The target is a ferrous iron transporter FeoA-like domain-containing protein from the FCB group.

Target sequence: MERVNLTMMKSGDRGTVTEINGGQRVKARLGALGIRPGAKITKKSSQLLRGPVTIGMGNTQAAIGFGMAKKIIVDLEQ

Starting antibody Fv, numbered sequentially along each chain (H: heavy, L: light; target residues have no prefix): VH: EVQLVESGGGLIQPGGSLRLSCAASGFTFSSYDMSWVRQAPGKGLEWVSVILDSGEIGYADSVKGRFTISRDNSKNTLYLQMSSLRAEDTAVYYCARLEASAFEYWGQGTMVTVSS VL: DIQMTQSPFTLSASVGDRVTITCRASQSTLLDLNWYQQKPGKAPKLLIYANDDLGSGVPSRFSGSESGTDFTLTISSLQPEDFATYYCQQLFSGQYTFGQGTKVEIK

Folding the sequences together gives this model.
């Protein structure tokens, strides 16, 4: 089982969020989109030059800035 | 202590070339993304170029094709080769160390003046 | 195409005032937005990065917030050393973009 931050995932990777390393404001912003410990996500894409990372959560997608994405810890699926 | 010291600025005629250098110290240079940001006299900040620790490079549209960013990790030095210089390139050029999307540390800048 | 609209362009204030500067981005609310302070003749200094994190040595009177595409820098009680120009900045689509700047002047 491999724990990585969201920016280390490759396109198509799936995983479960285990931890969010940030203050209450970061957690609230992500939580409003369903990004919280236990959430299942798929890495869709990332923009070049450490730009935003796009993830899928069920039938929805979110673009997340690289800095915020580094704070999201994920257990990678096989 | 993180230090970034730019050099190589000066007065040049339009169409000319200059090479800027940024000597870095106080951190593991090869582990950080580095960037050039410029500021024309009395104007705001304008990003110029970035080079990631991976070697991936980006340019602002205004300089693409004329400027080349590079780094020498063995010398802890960032470079900006400028060619086909124009009057609108007149600015103070800052070297900056990036943390994610943020310009965390800045040098004091070197002035480039492009004038006939 | 990323556009950053910063307001106001110039702000006159007195020591002790609460100062609010707004940066409107044309894109998503979850993107990182950073704030910088620049004094005349000096390099910019990072104030706020990624979310609401304070830069090194930045006093707690500085804070950042966002609602929709509006990002706000607040100085809770303006000090004499805070008279400066402030810039917001984002990274999107391979471009780093700064706002036009807000000059905070003594009233």

All structures and effects below are a model's predictions and have not been verified by experiment.

## Design 1: H:D33Q/L:D32Y

H:D33 in CDR-H1 forms a salt bridge with R50. L:D32 in CDR-L1 lies against G65 and G67 and hydrogen bonds to the backbone of G67 and M68. With glutamine and tyrosine in their places, the antibody is predicted to bind worse, and the starting design remains the baseline. The model cannot place this variant reliably, so its contacts are unknown. Losing either carboxylate could be responsible.

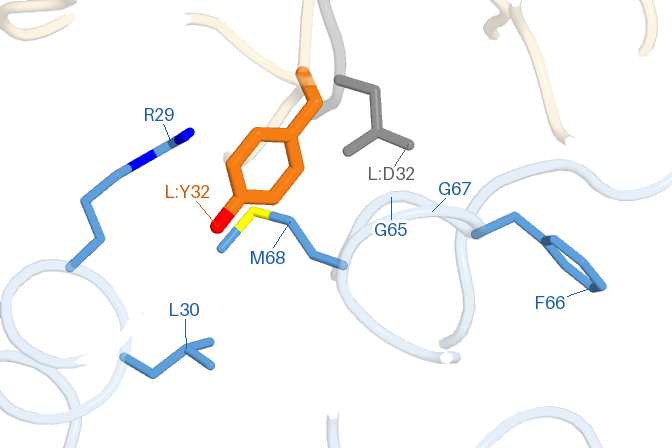
L:D32Y, laid onto the baseline pose, near R29, L30 and G65 to M68, with the old side chain gray, the new one orange and target residues blue. These views use one predicted model apiece and draw its polar contacts as dashes; the description keeps to bonds found in a majority of the models.

## Design 2: H:D33E

This mutation keeps the negative charge that pairs with R50 but lengthens the side chain by one carbon. The modelled interaction gets weaker, again without a dependable pose. Charge alone seems insufficient, and the salt bridge may need the shorter reach of aspartate.

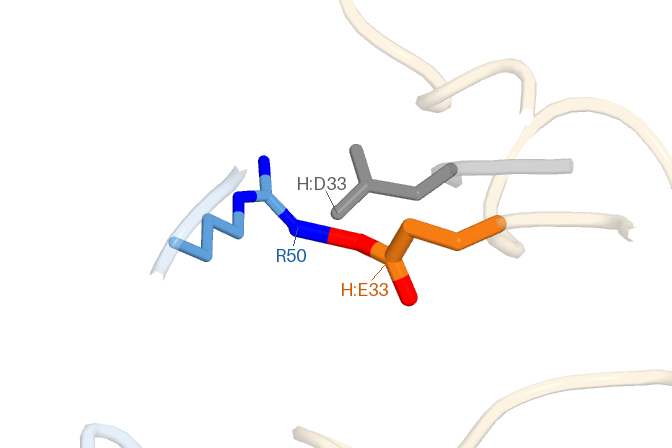
H:D33E beside target R50.

## Design 3: L:N51F

L:N51 in CDR-L2 only grazes V26, R29 and M68. With phenylalanine here, the modelled interface improves, and this becomes the baseline. The ring rests against R25, V26, R29 and M68. Valine, methionine and the aliphatic stems of the arginines offer a largely nonpolar helical surface, which a ring probably covers better than a small amide.

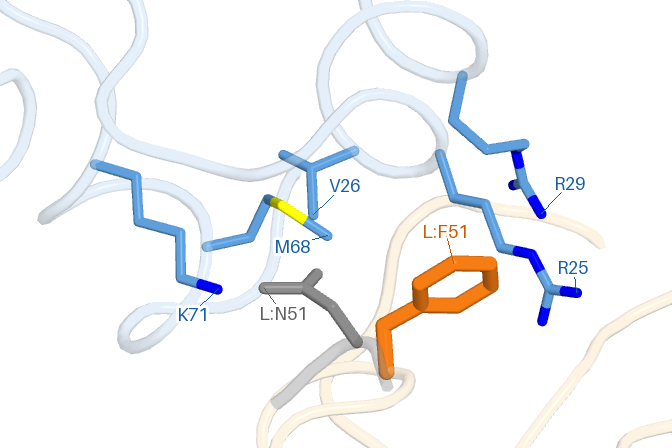
L:N51F among R25, V26, R29, M68 and K71.

## Design 4: H:L52V/H:D53P

In CDR-H2, H:L52 touches L49 and R50, while H:D53 makes another salt bridge to R50. The double mutant is predicted to bind worse and is set aside. Valine reaches only R50, and proline hardly meets it. The hydrogen bond from H:E56 to the L49 backbone also disappears, along with CDR-L3 contacts to Q47 and G51. A looser hold on this target loop may explain the result, but neither mutation can be singled out.

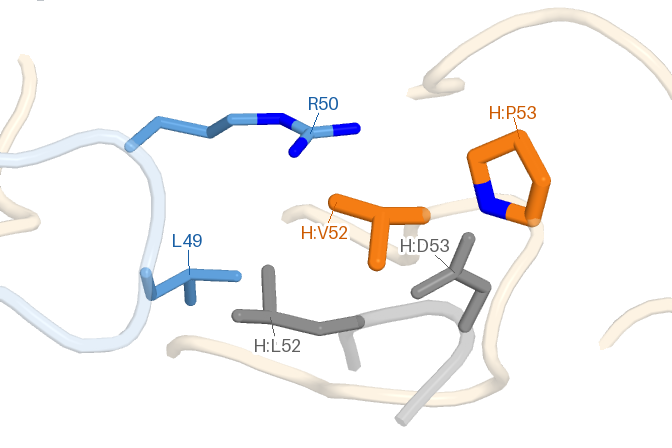
H:L52V/H:D53P next to L49 and R50.

## Design 5: L:F51W

Tryptophan enlarges the ring that contacts R25, V26, R29 and M68. Predicted binding is about the same, so phenylalanine stays. The indole keeps R25, V26 and R29 but gives up M68, and contacts elsewhere are both gained and lost. The site appears to accept a larger ring without rewarding it.

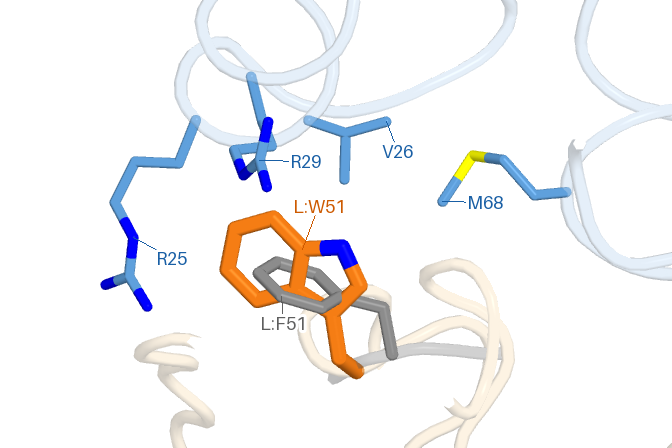
L:F51W with R25, V26, R29 and M68.

## Design 6: H:A100S/L:F51N

H:A100 in CDR-H3, which brushes F66 and G67, becomes serine. L:F51, seated against R25, V26, R29 and M68, returns to asparagine. The modelled interface deteriorates, and the baseline holds. Serine makes only faint contacts with F66, G67 and K70, while asparagine retains just a light touch on R29. Given design 3, the missing ring is the likely cause.

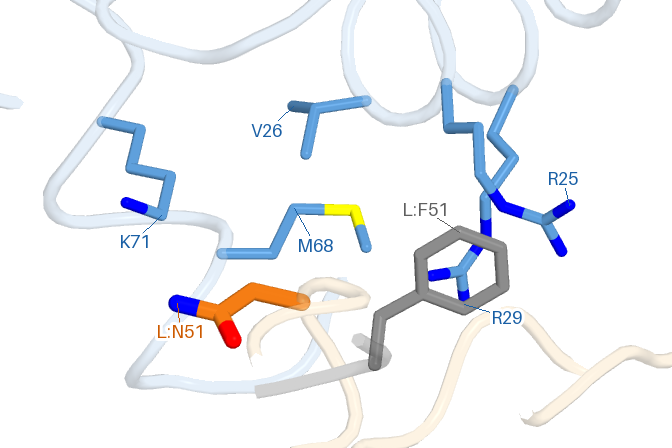
L:F51N near R25, V26, R29, M68 and K71.

## Design 7: L:F51H

Histidine puts a smaller, more polar ring where phenylalanine meets R25, V26, R29 and M68. The modelled interaction is essentially unchanged, and the mutation is not kept. Histidine sits firmly only against M68, while L:T29 gains a backbone hydrogen bond to R29 and L:L30 reaches I64. These gains may offset the reduced coverage.

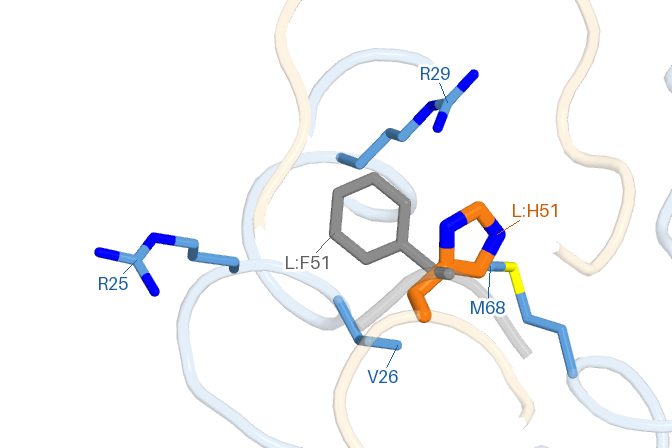
L:F51H facing R25, V26, R29 and M68.

## Design 8: L:D32W

In the baseline, L:D32 lies against G65 and G67 and hydrogen bonds to the backbone of F66, G67 and M68. The tryptophan variant is predicted to bind worse and is dropped. The indole touches G65, G67 and M68, but those hydrogen bonds are gone. F66 to M68 begin a helix, where exposed backbone NH groups suit a carboxylate. Aspartate probably caps this helix in a way that bulk cannot replace.

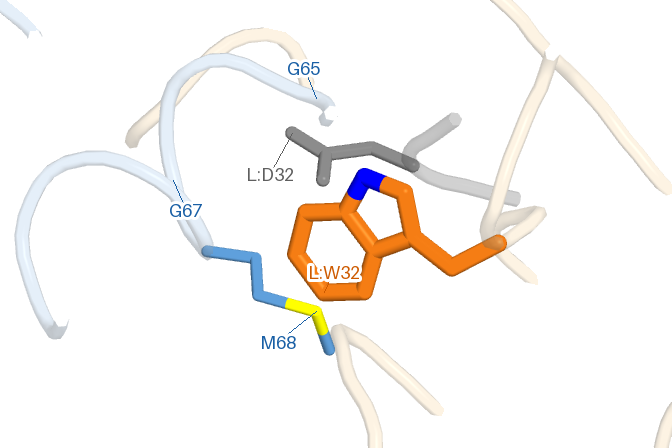
L:D32W at G65, G67 and M68, with the old binder laid onto the new pose.

## Design 9: H:I57T/H:A100S

Both residues are marginal contacts: H:I57 in CDR-H2 skims L49, and H:A100 skims F66 and G67. The modelled interface neither improves nor deteriorates appreciably, so the baseline stands. Threonine and serine stay peripheral, with serine also approaching K70, and H:E56 loses its hydrogen bond to L49. The apparent tolerance of serine supports attributing the loss in design 6 to L:F51N.

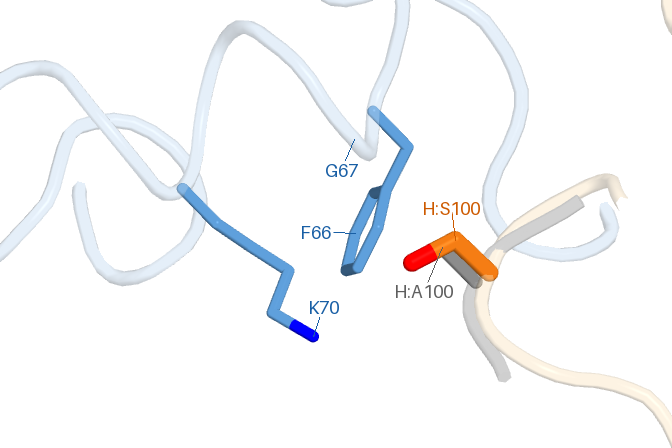
H:A100S near F66, G67 and K70.

## Design 10: H:D53P/H:S101V

H:D53 is salt-bridged to R50, whereas H:S101 in CDR-H3 has no consistent target contact. With proline and valine, the modelled interaction gets stronger, and both pass into the new baseline. Proline gives up the salt bridge, but valine settles against F66. Elsewhere, H:E56 shifts its packing from L49 to L48, L:A50 meets K71 and L:D52 meets R25. Nonpolar contact with F66 is a plausible source of the gain, though this design does not separate the mutations.

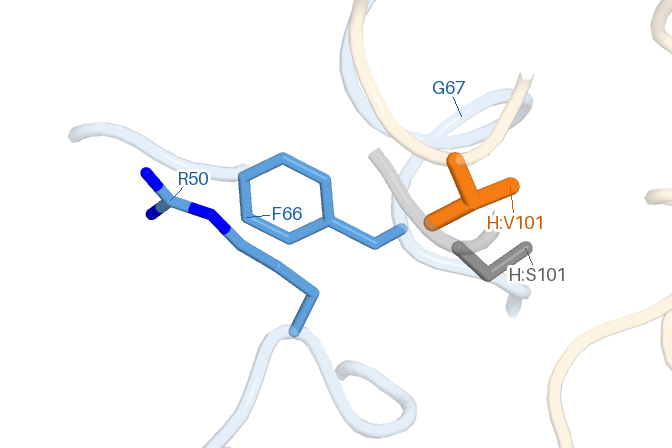
H:S101V with R50, F66 and G67.

## Design 11: L:F51V

L:F51, now touching R25, V26 and M68, is replaced by a smaller, branched hydrophobe. The antibody is predicted to bind worse, so phenylalanine remains. Valine reaches only V26, and neighboring L:D52 loses a salt bridge with R25. Since phenylalanine, tryptophan and histidine all serve here while asparagine and valine fall short, an aromatic ring seems to matter more than hydrophobicity alone.

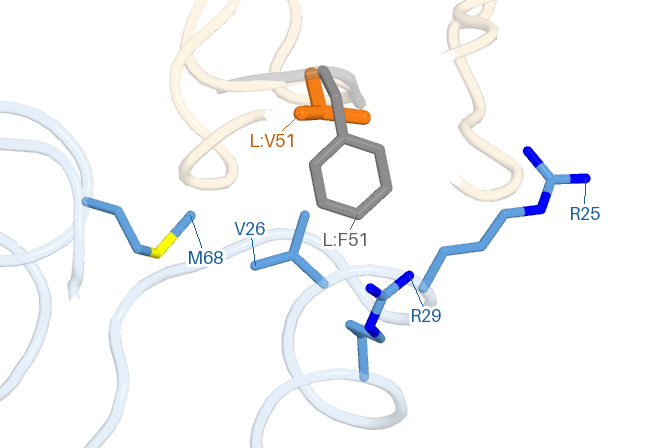
L:F51V alongside R25, V26, R29 and M68.

## Design 12: H:V101S

H:V101, which leans on F66, reverts to serine while H:P53 stays in place. The modelled interaction weakens, and valine is retained. Serine makes only glancing contact with F66 and G67. This isolates a contribution from valine in design 10, probably because its methyl groups suit the phenyl ring better than a hydroxyl does.

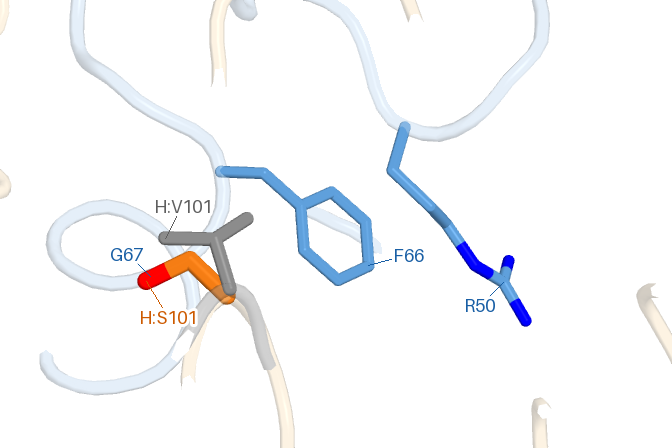
H:V101S beside R50, F66 and G67.

## Design 13: L:D32S/L:L91M

L:D32 hydrogen bonds to the backbone of F66, G67 and M68, and L:L91 in CDR-L3 touches R50. With serine and methionine, the antibody is predicted to bind far worse, leaving the baseline as it is. Serine scarcely reaches G65 and M68 and makes none of those bonds. Methionine contacts L49 and G51 instead of R50, and H:V101 loses F66. Removal of the helix cap is a likely cause, consistent with design 8, but L:L91M may contribute.

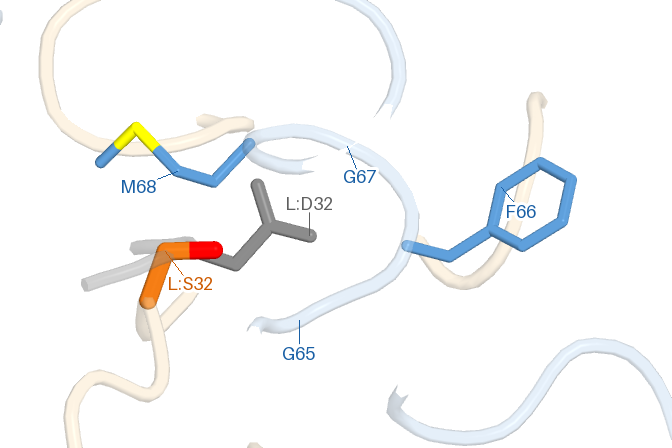
L:D32S near G65, F66, G67 and M68.

## Design 14: L:D53F

L:D53 in CDR-L2 forms a salt bridge with K71 and a hydrogen bond to the G23 backbone. Exchanging it for phenylalanine improves the modelled interface and sets a new baseline. The ring nestles among N21, G22, V26, M68 and K71. Framework residue L:Y49 now hydrogen bonds to K71, and L:A50 moves from K71 to M68. Extending the nonpolar cover over V26 and M68 probably outweighs the lost polar bonds, especially as lysine keeps a partner.

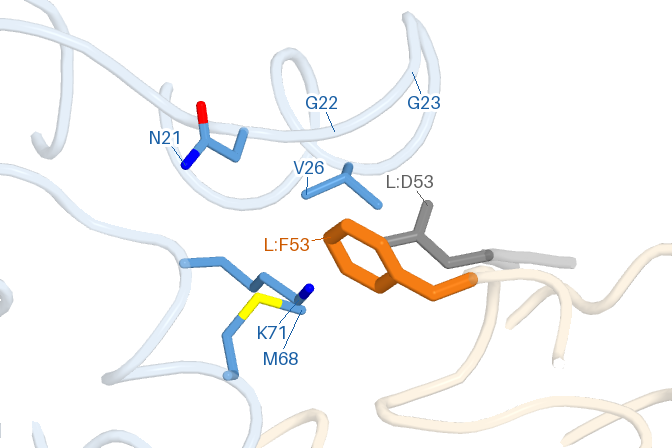
L:D53F among N21, G22, G23, V26, M68 and K71.

## Design 15: H:L52V

The leucine spanning L49 and R50 is shortened to valine. There is no clear change in predicted binding, and leucine stays. Valine touches only L49, and H:E56 trades its hydrogen bond to that residue for packing against it. The baseline now carries both mutations of design 4 without evident cost, so that earlier loss seems to depend on context.

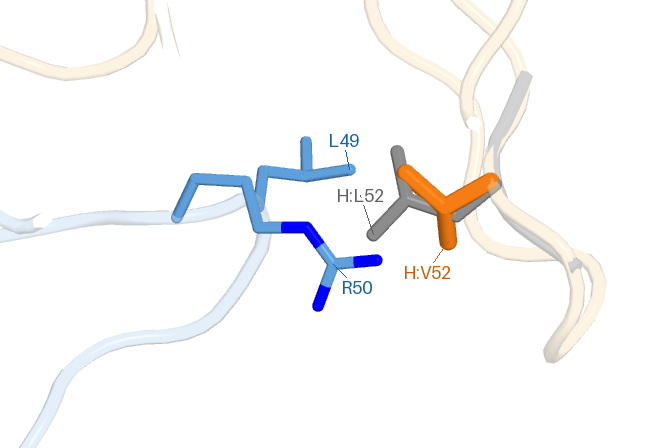
H:L52V beside L49 and R50.

## Design 16: H:L52V/H:F103M

The same shortening of the leucine at L49 and R50 is paired with a mutation of H:F103, a CDR-H3 residue with no lasting target contact. The modelled interaction stays about level, and neither mutation is adopted. The contacts shift as in design 15. Methionine also stays clear of the target, which probably explains why it adds nothing.

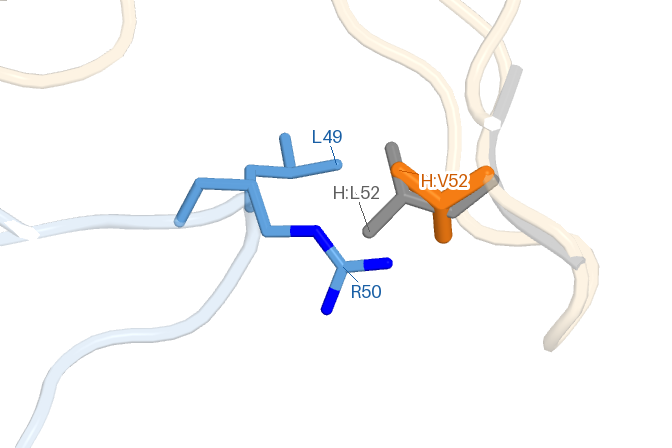
H:L52V, from the double mutant, with L49 and R50.

## Design 17: H:L52Y/H:E56I

H:L52 contacts L49 and R50, while H:E56 rests on L48 and hydrogen bonds to the L49 backbone. With tyrosine and isoleucine, the modelled interface deteriorates, and the baseline is kept. Tyrosine preserves the leucine's contacts, but isoleucine touches only L49. The lost hydrogen bond is unlikely to be the whole reason, since designs 9, 15 and 16 lose it harmlessly. Tyrosine's bulk or the loss of L48 may matter, but the contacts do not settle this.

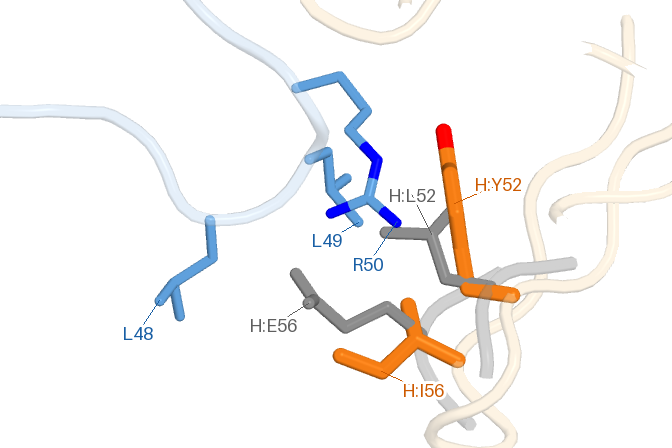
H:L52Y/H:E56I against L48, L49 and R50.

## Overall best design

Design 14 is the best overall, carrying H:D53P/H:S101V/L:N51F/L:D53F. It is predicted to bind far better than the starting antibody, and its interface is modelled with confidence.

Final sequence: VH: EVQLVESGGGLIQPGGSLRLSCAASGFTFSSYDMSWVRQAPGKGLEWVSVILPSGEIGYADSVKGRFTISRDNSKNTLYLQMSSLRAEDTAVYYCARLEAVAFEYWGQGTMVTVSS VL: DIQMTQSPFTLSASVGDRVTITCRASQSTLLDLNWYQQKPGKAPKLLIYAFDFLGSGVPSRFSGSESGTDFTLTISSLQPEDFATYYCQQLFSGQYTFGQGTKVEIK

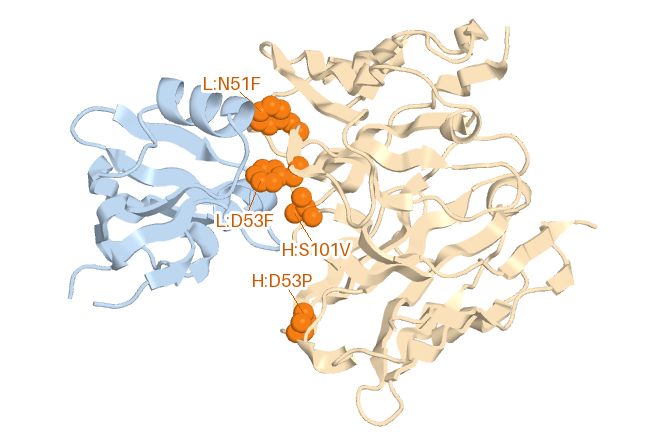
The final complex, with the target pale blue, the binder pale orange and side chains that differ from the start as orange spheres.

## What this target wants

The predictions favor aromatic rings at L:51 and L:53, covering V26 and M68 and reaching R25, G22 and K71. Phenylalanine suits both. At L:51, tryptophan and histidine do about as well, while asparagine and valine are best avoided. Valine is favored over serine at H:101 near F66, although that contact is not a steady feature of the final model.

The predictions also favor keeping two aspartates: L:D32 at the helix beginning with F66, and H:D33 opposite R50. Every design that replaces either is predicted to bind worse, even with glutamate at H:33. By contrast, the salt bridges from H:D53 and L:D53 appear dispensable.

Around this core, L:L30 pairs with the G65 backbone, L:L31 covers R29, target L30 and M68, and the acids H:E99, L:D52 and L:E66 meet K70, R25 and R29 respectively. These positions were not varied, so their importance is untested. At the L48 to R50 loop, the predictions favor leucine or valine at H:52 alongside H:E56, rather than the tyrosine and isoleucine pair.